# Recognition of a Rieske domain by a helical minibinder

The target, a Rieske domain-containing protein from Thioflexithrix psekupsensis: MTQLDTDWLPLAELYQIPEQGCLFILVNDDLLLVGREGENVHCFEAKCPHLGYSLELGQVNGDSITCPFHKYRFSLKDGHCRNAICDNLTRYEVKIENQHAFVKFNR

The starting binder, of 88 residues: SDKKRKKYIRILRKLIRRLKRFMKTTKLSPRDERKARAMIKIAEKFEKKLLTTPNFKDIEKDIEIEVKELEELVDEFIKRVERDLANQ

Predicted starting complex, target first:
């Protein structure tokens, strides 16, 4: 039986993850947004923390994403809100094994 | 006012029906289907806020902006998908 760490779920192969902008991936009914800088992968819940709206509807500009409702803007590198006093995006821990990214789900 | 609350509920229900009908009659990519479903969920969330908030004045400014933004998103989404299909 092949066993990943019990809390680690497959996310994507490294080549599928963009270095500009982000990739949206559905994992266990949660939409995640994923990007990378070289072999460093970062992963956030694709959910605006203000009212919970889907960031898949948002506008990506370089290394930021803007929610279409109330125009909150978040860094795709660290998940911090840049233009208001607002909670940061929920960040997930990621690991890379054999050119595959995995996300830790029990945080 | 109760009249404006009912107006926004009607708009949201119309947007939900429009999106569901579009999804039924149009072959959507998995990504576009996900976007349509997300907009439906947002419309349902706005409707729930309207149905469960006792004093409409407390949410009036926000809901007015949010419904307008949602209407624009739905319109832009449908137009884009129709344009994409016309170019196939």
């Amino acid at each position: 039986m092949t066993q990943l760490d019990t809390d680690w779920l497959p996310l994507a192969e490294l080549y599928q993850i963009p270095e500009q902008g982000c990739l949206f991936i559905l994992v266990n009914d949660d939409l995640l947004l994923v990007g990378r800088e070289g072999e460093n992968v970062h992963c956030f819940e694709a959910k605006c923390p203000h009212l919970g709206y889907s960031l898949e509807l948002g506008q990506v500009n370089g290394d930021s994403i803007t929610c279409p409702f109330h125009k909150y803007r978040f860094s795709l590198k660290d998940g911090h809100c840049r233009n208001a006093i607002c909670d940061n995006l929920t960040r997930y821990e990621v690991k890379i094994e054999n050119q595959h990214a995995f996300v830790k789900f029990n945080r | 006012s109760d009249k404006k609350r009912k107006k926004y509920i009607r708009i949201l229900r119309k947007l939900i029906r429009r999106l569901k009908r579009f999804m039924k009659t149009t072959k959507l990519s998995p990504r576009d289907e996900r976007k349509a479903r997300a907009m439906i969920k947002i419309a349902e969330k706005f409707e729930k806020k309207l149905l469960t908030t006792p004093n409409f004045k407390d949410i009036e400014k926000d809901i007015e902006i949010e419904v307008k933004e949602l209407e624009e998103l739905v319109d832009e989404f449908i137009k884009r998908v129709e344009r994409d299909l016309a170019n196939q």

The site centres on the target's loop residues Leu51, Tyr53, Pro68, Phe69 and His70, with Glu56 and Leu57 in a helix and Leu31 and Lys71 in strands. The binder's helix 2 runs past Glu56, Leu57 and Tyr53, its helix 3 lies against Pro68 and His70, and both touch Phe69. All structures and effects on binding described here are a model's estimates, and none has been measured. Every substitution is in the binder, and each mutant is made from, and compared with, the best design so far.

1. The mutant p.Lys35Leu/p.Glu66Gln leaves predicted binding about unchanged and is not kept. Leucine in helix 2 lies against the target's Glu56 and Leu57 as lysine did, suggesting that this contact needs no charge. Glutamine in helix 3 touches the target's Phe69 and His70 but loses the hydrogen bond to His70. The binder's Asp62 now supplies one, and its Glu69 pairs with the target's Lys71, which may compensate.

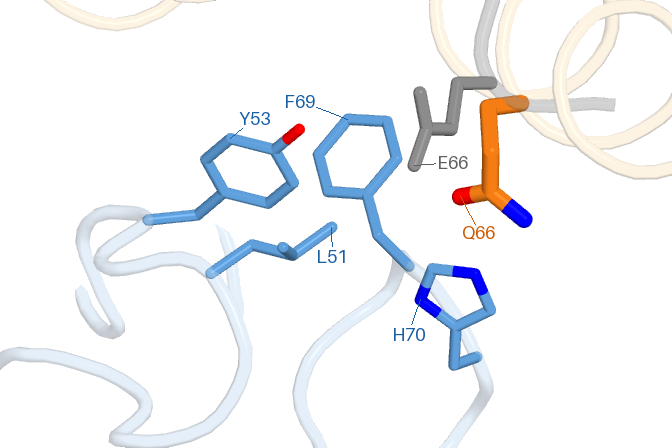
The p.Glu66Gln substitution with Leu51, Tyr53, Phe69 and His70; in close-ups the old side chain is gray, the new one orange and target residues blue. Here and below, any dashes link polar atoms that lie close in one sampled model; the text counts only contacts that most of the models share.

2. The pair p.Arg34Leu/p.Glu69Thr is predicted to be harmful. Arg34 in helix 2 forms a salt bridge with the target's Glu56, which the uncharged leucine only grazes. Threonine in helix 3 keeps the contact with the target's Phe69 and adds Pro68, so the lost bridge is the likelier cause.

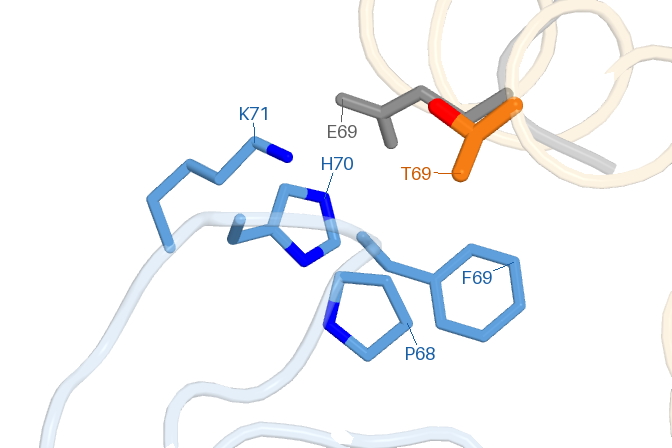
The p.Glu69Thr substitution with the target's Pro68, Phe69, His70 and Lys71.

3. With p.Arg34Ile/p.Phe46Val, predicted binding is greatly reduced. Isoleucine still rests on the target's Glu56 but cannot pair with its charge. Further along helix 2, valine gives up phenylalanine's packing against the target's Tyr53 and Phe69, only brushing the former. Either loss could contribute.

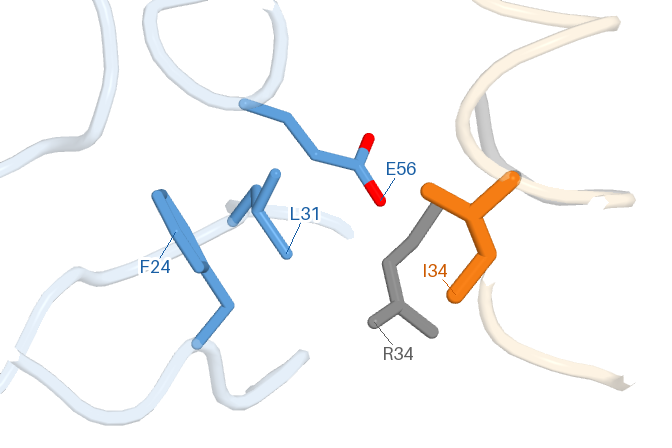
The p.Arg34Ile substitution with the target's Phe24, Leu31 and Glu56.

4. The mutant p.Lys45Ser/p.Phe46Ile ranks higher and becomes the best design so far. Lysine's hydrogen bond to the backbone of the target's Leu51 disappears, as does the aromatic packing at position 46, and both new residues merely skim the target's Tyr53. These local changes do not explain the gain. It may arise on helix 3, where Glu66 gains contact with the target's Phe69 and Glu69 forms a salt bridge with the target's Lys71. Evidently the binder can do without a ring at 46.

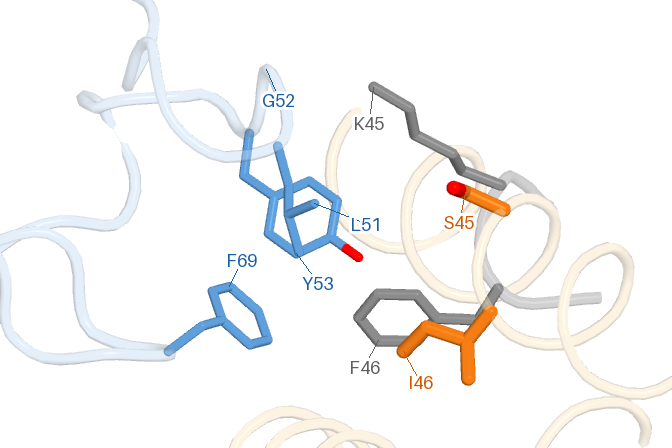
The p.Lys45Ser/p.Phe46Ile substitutions with the target's Leu51, Gly52, Tyr53 and Phe69.

5. The combination p.Lys49Glu/p.Leu73Phe is predicted to be very damaging, and the model cannot place the binder with confidence. Lys49 in helix 2 had only slight contact with the target's Leu51 and Tyr53, whereas Leu73 in helix 3 sat against its Pro68 and Phe69. A rigid ring may not fit there, although the charge reversal at 49 could also matter.

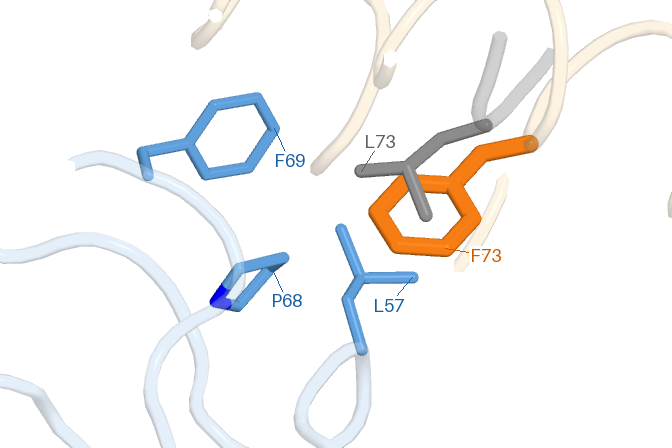
The p.Leu73Phe substitution with the target's Leu57, Pro68 and Phe69.

6. The mutant p.Arg34Ser/p.Lys35Asn ranks far lower and has no reliable binding mode. In the best design so far, Arg34 leans on the target's Leu31 and pairs with Glu56, while Lys35 covers Glu56 and Leu57. Short polar side chains probably replace neither the charge nor the nonpolar surface of these long ones.

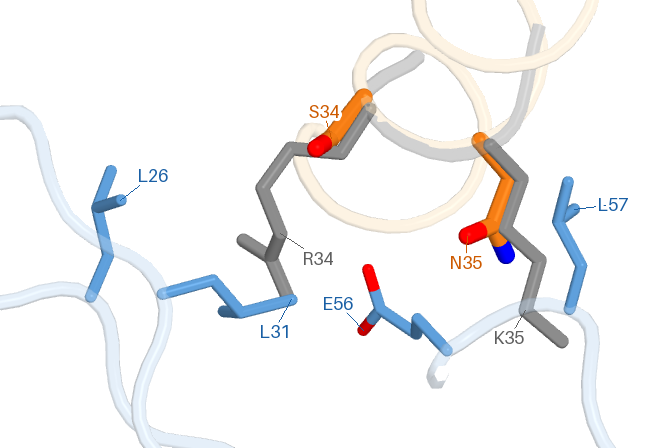
The p.Arg34Ser/p.Lys35Asn mutant laid onto the earlier design's pose, with the target's Leu26, Leu31, Glu56 and Leu57.

7. For p.Leu70Met/p.Leu73Tyr, predicted binding is sharply reduced, and the binder's position becomes uncertain. Both leucines of helix 3 lay against the target's Phe69, and Leu73 also met Pro68. A second aromatic residue at 73 supports the idea of limited room, though methionine may share the blame.

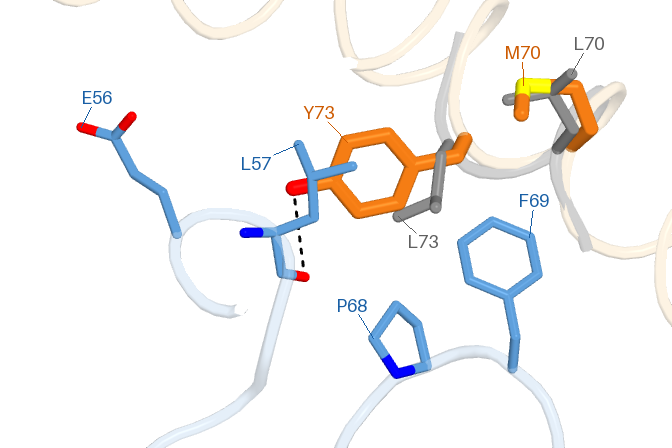
The p.Leu70Met/p.Leu73Tyr substitutions with the target's Glu56, Leu57, Pro68 and Phe69.

8. The pair p.Ile42Val/p.Lys49Arg is predicted to be advantageous and is carried forward with the substitutions of mutant 4. Valine, one carbon smaller, keeps isoleucine's contacts with the target's Tyr53 and Phe69. Arginine forms a hydrogen bond to Tyr53, which lysine hardly reached. The binder's Ala38 also settles on the target's Leu57. A closer fit of helix 2 and the new bond are both plausible sources of the gain.

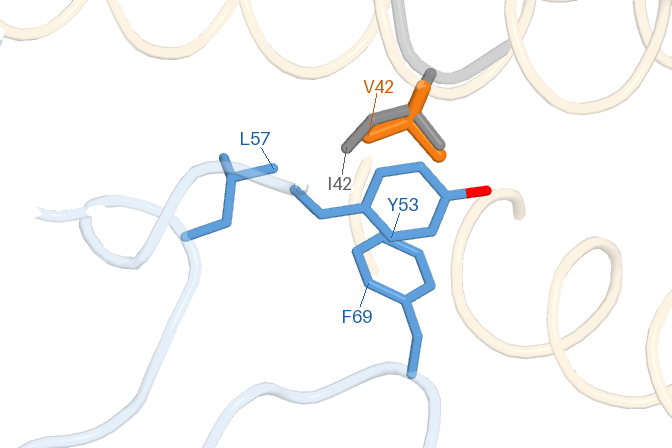
The p.Ile42Val substitution with the target's Tyr53, Leu57 and Phe69.

9. The mutant p.Glu66Arg/p.Leu70Gln is predicted to be very harmful, with no dependable model of the complex. Glu66 now hydrogen-bonds to the target's Tyr53 and His70, a role that suits a carboxylate far better than a bulky hydrogen-bond donor such as arginine. Glutamine also puts a polar group where leucine met the target's Phe69. The two effects cannot be separated.

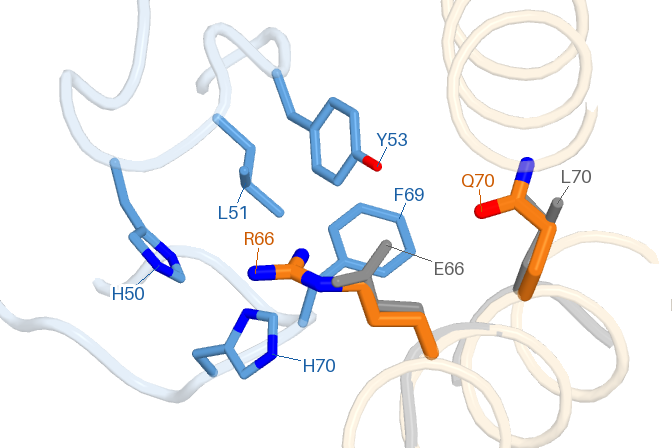
The p.Glu66Arg/p.Leu70Gln mutant laid onto the earlier design's pose, with the target's His50, Leu51, Tyr53, Phe69 and His70.

10. With p.Arg34Glu/p.Val42Ile, the design ranks much lower. Glutamate faces the target's Glu56, turning a salt bridge into a meeting of like charges. Isoleucine touches the target's Tyr53 and Phe69 as valine did, but the binder's Ala38 leaves the target's Leu57. Since earlier designs accommodate isoleucine, repulsion is probably the larger problem.

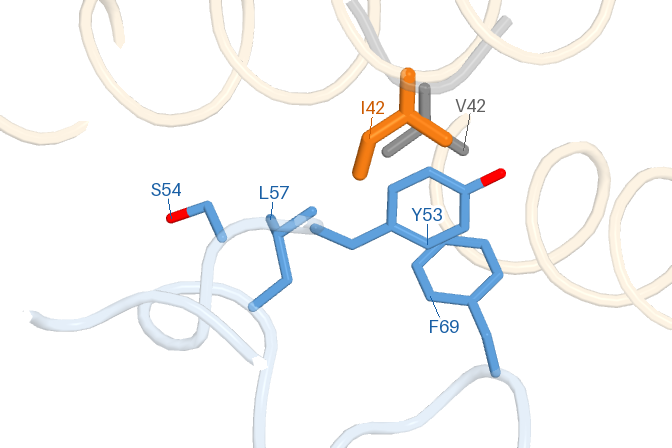
The p.Val42Ile substitution with the target's Tyr53, Ser54, Leu57 and Phe69.

11. Predicted binding is strongly reduced by p.Glu69Lys/p.Leu70Phe. Both new side chains still touch the target's Phe69, and lysine also reaches Pro68. However, a positive charge now lies beside the target's Lys71, where glutamate made a salt bridge. Repulsion is again a likely cause, perhaps with crowding from the larger residue at 70.

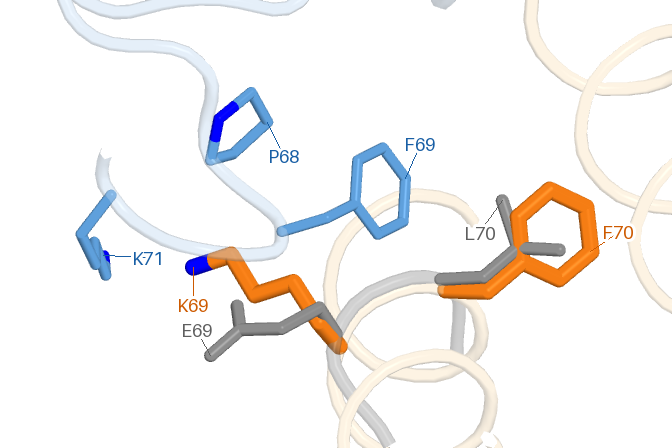
The p.Glu69Lys/p.Leu70Phe substitutions with the target's Pro68, Phe69 and Lys71.

12. The pair p.Lys35Val/p.Met39Leu is predicted to be tolerated, without a gain, and is not retained. Valine stays against the target's Glu56 but no longer reaches Leu57. One turn along helix 2, leucine takes over methionine's contact with Leu57. Aliphatic surface seems sufficient at both positions.

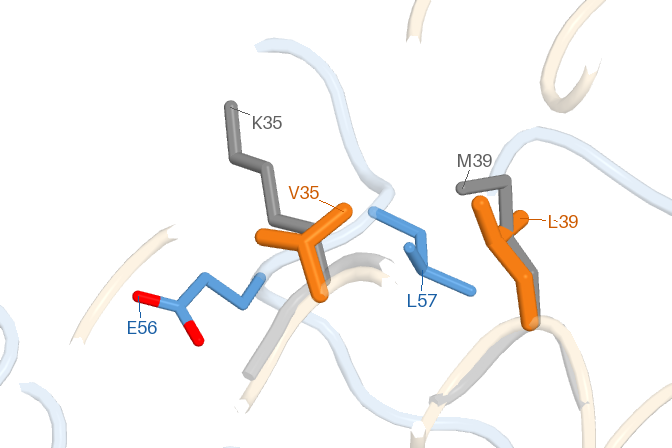
The p.Lys35Val/p.Met39Leu substitutions with the target's Glu56 and Leu57.

13. The mutant p.Lys35His/p.Ile65Met ranks far lower. Histidine keeps lysine's contact with the target's Leu57 but loses Glu56, which the tolerated leucine and valine both touched. In helix 3, Ile65 only brushed the target's Phe69, and methionine lies on His70 instead. These modest shifts do not readily explain so large a drop.

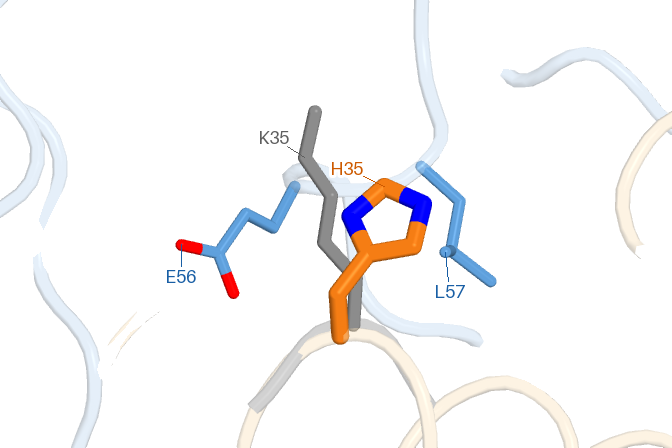
The p.Lys35His substitution with the target's Glu56 and Leu57.

14. The combination p.Lys35Glu/p.Ile65Tyr is predicted to be severely damaging. Glutamate touches the target's Leu57 but not Glu56, and an acid may be unwelcome near that carboxylate. Tyrosine makes fuller contact with the target's Phe69 than isoleucine did, without rescuing the design. As in mutant 13, the cost could lie at either position.

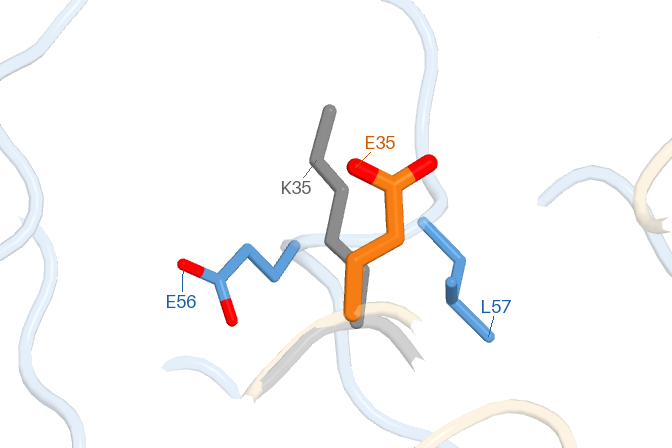
The p.Lys35Glu substitution with the target's Glu56 and Leu57.

15. For p.Arg34Lys/p.Asp62Gln, predicted binding is greatly reduced. Lysine preserves the charge, yet loses both the salt bridge to the target's Glu56 and the contact with its Leu31. In helix 3, Asp62 only grazed the target's His70, and glutamine makes no lasting contact. Arginine's reach and broad guanidinium group therefore seem to matter beyond charge alone.

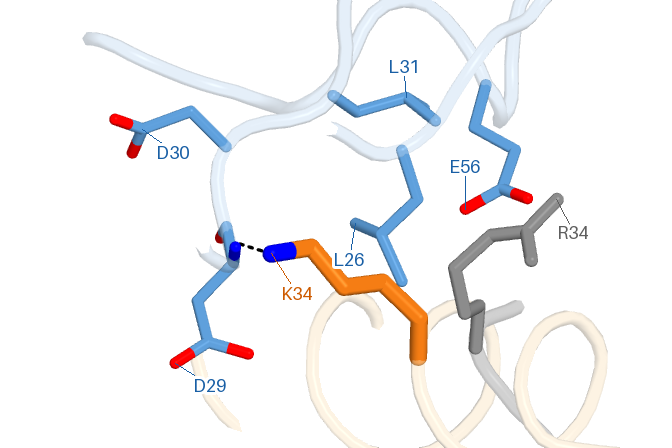
The p.Arg34Lys substitution with the target's Leu26, Asp29, Asp30, Leu31 and Glu56.

16. The mutant p.Glu69Arg/p.Leu70Arg ranks much lower, and no trustworthy pose emerges. It removes the acidic partner of the target's Lys71 and replaces a leucine on the target's Phe69 with a charged residue. Repulsion and the cost of burying a charge are both plausible causes.

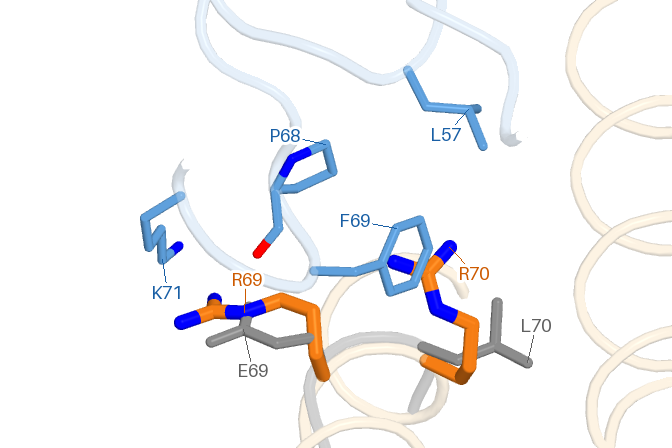
The p.Glu69Arg/p.Leu70Arg mutant laid onto the earlier design's pose, with the target's Leu57, Pro68, Phe69 and Lys71.

The best design overall is mutant 8, which carries p.Ile42Val/p.Lys45Ser/p.Phe46Ile/p.Lys49Arg. It ranks far above the starting binder, and its interface is predicted with confidence.

Its sequence: SDKKRKKYIRILRKLIRRLKRFMKTTKLSPRDERKARAMIKVAESIEKRLLTTPNFKDIEKDIEIEVKELEELVDEFIKRVERDLANQ

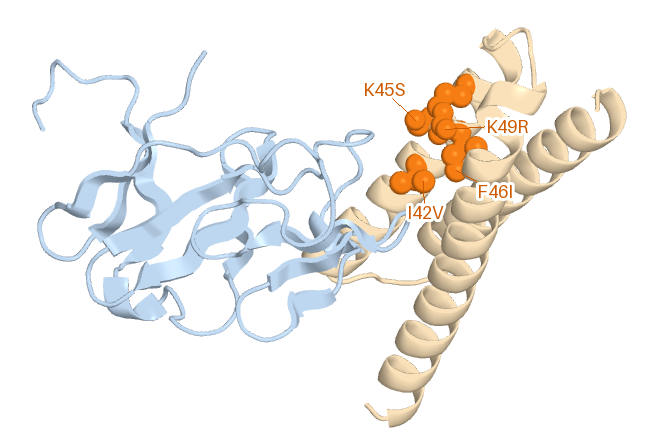
The final complex, with the target pale blue, the binder pale orange and the side chains that differ from the start as orange spheres.

The predictions favor an aliphatic centre flanked by complementary charges, though paired substitutions leave each residue's share uncertain. The binder's Val42, Leu70 and Leu73 gather around the target's Phe69, while Ala38 and methionine or leucine at 39 cover the target's Leu57. Position 35 accepts lysine, leucine or valine, and serine at 45 with isoleucine at 46 is preferred to the original pair.

Around this centre, the predictions favor arginine at binder position 34 for the target's Glu56, which the binder's Arg31 also engages. They favor glutamate at 69 for the target's Lys71, arginine at 49 for its Tyr53, and glutamate at 66 for its Tyr53 and His70, although glutamine at 66 is tolerated in the starting design. They argue against replacing Arg34, even with lysine, and against like charges facing the target's Glu56 or Lys71. Aromatic residues at binder positions 70 or 73, polar residues at 70 and larger residues at 65 also appear only in designs predicted to bind much less well.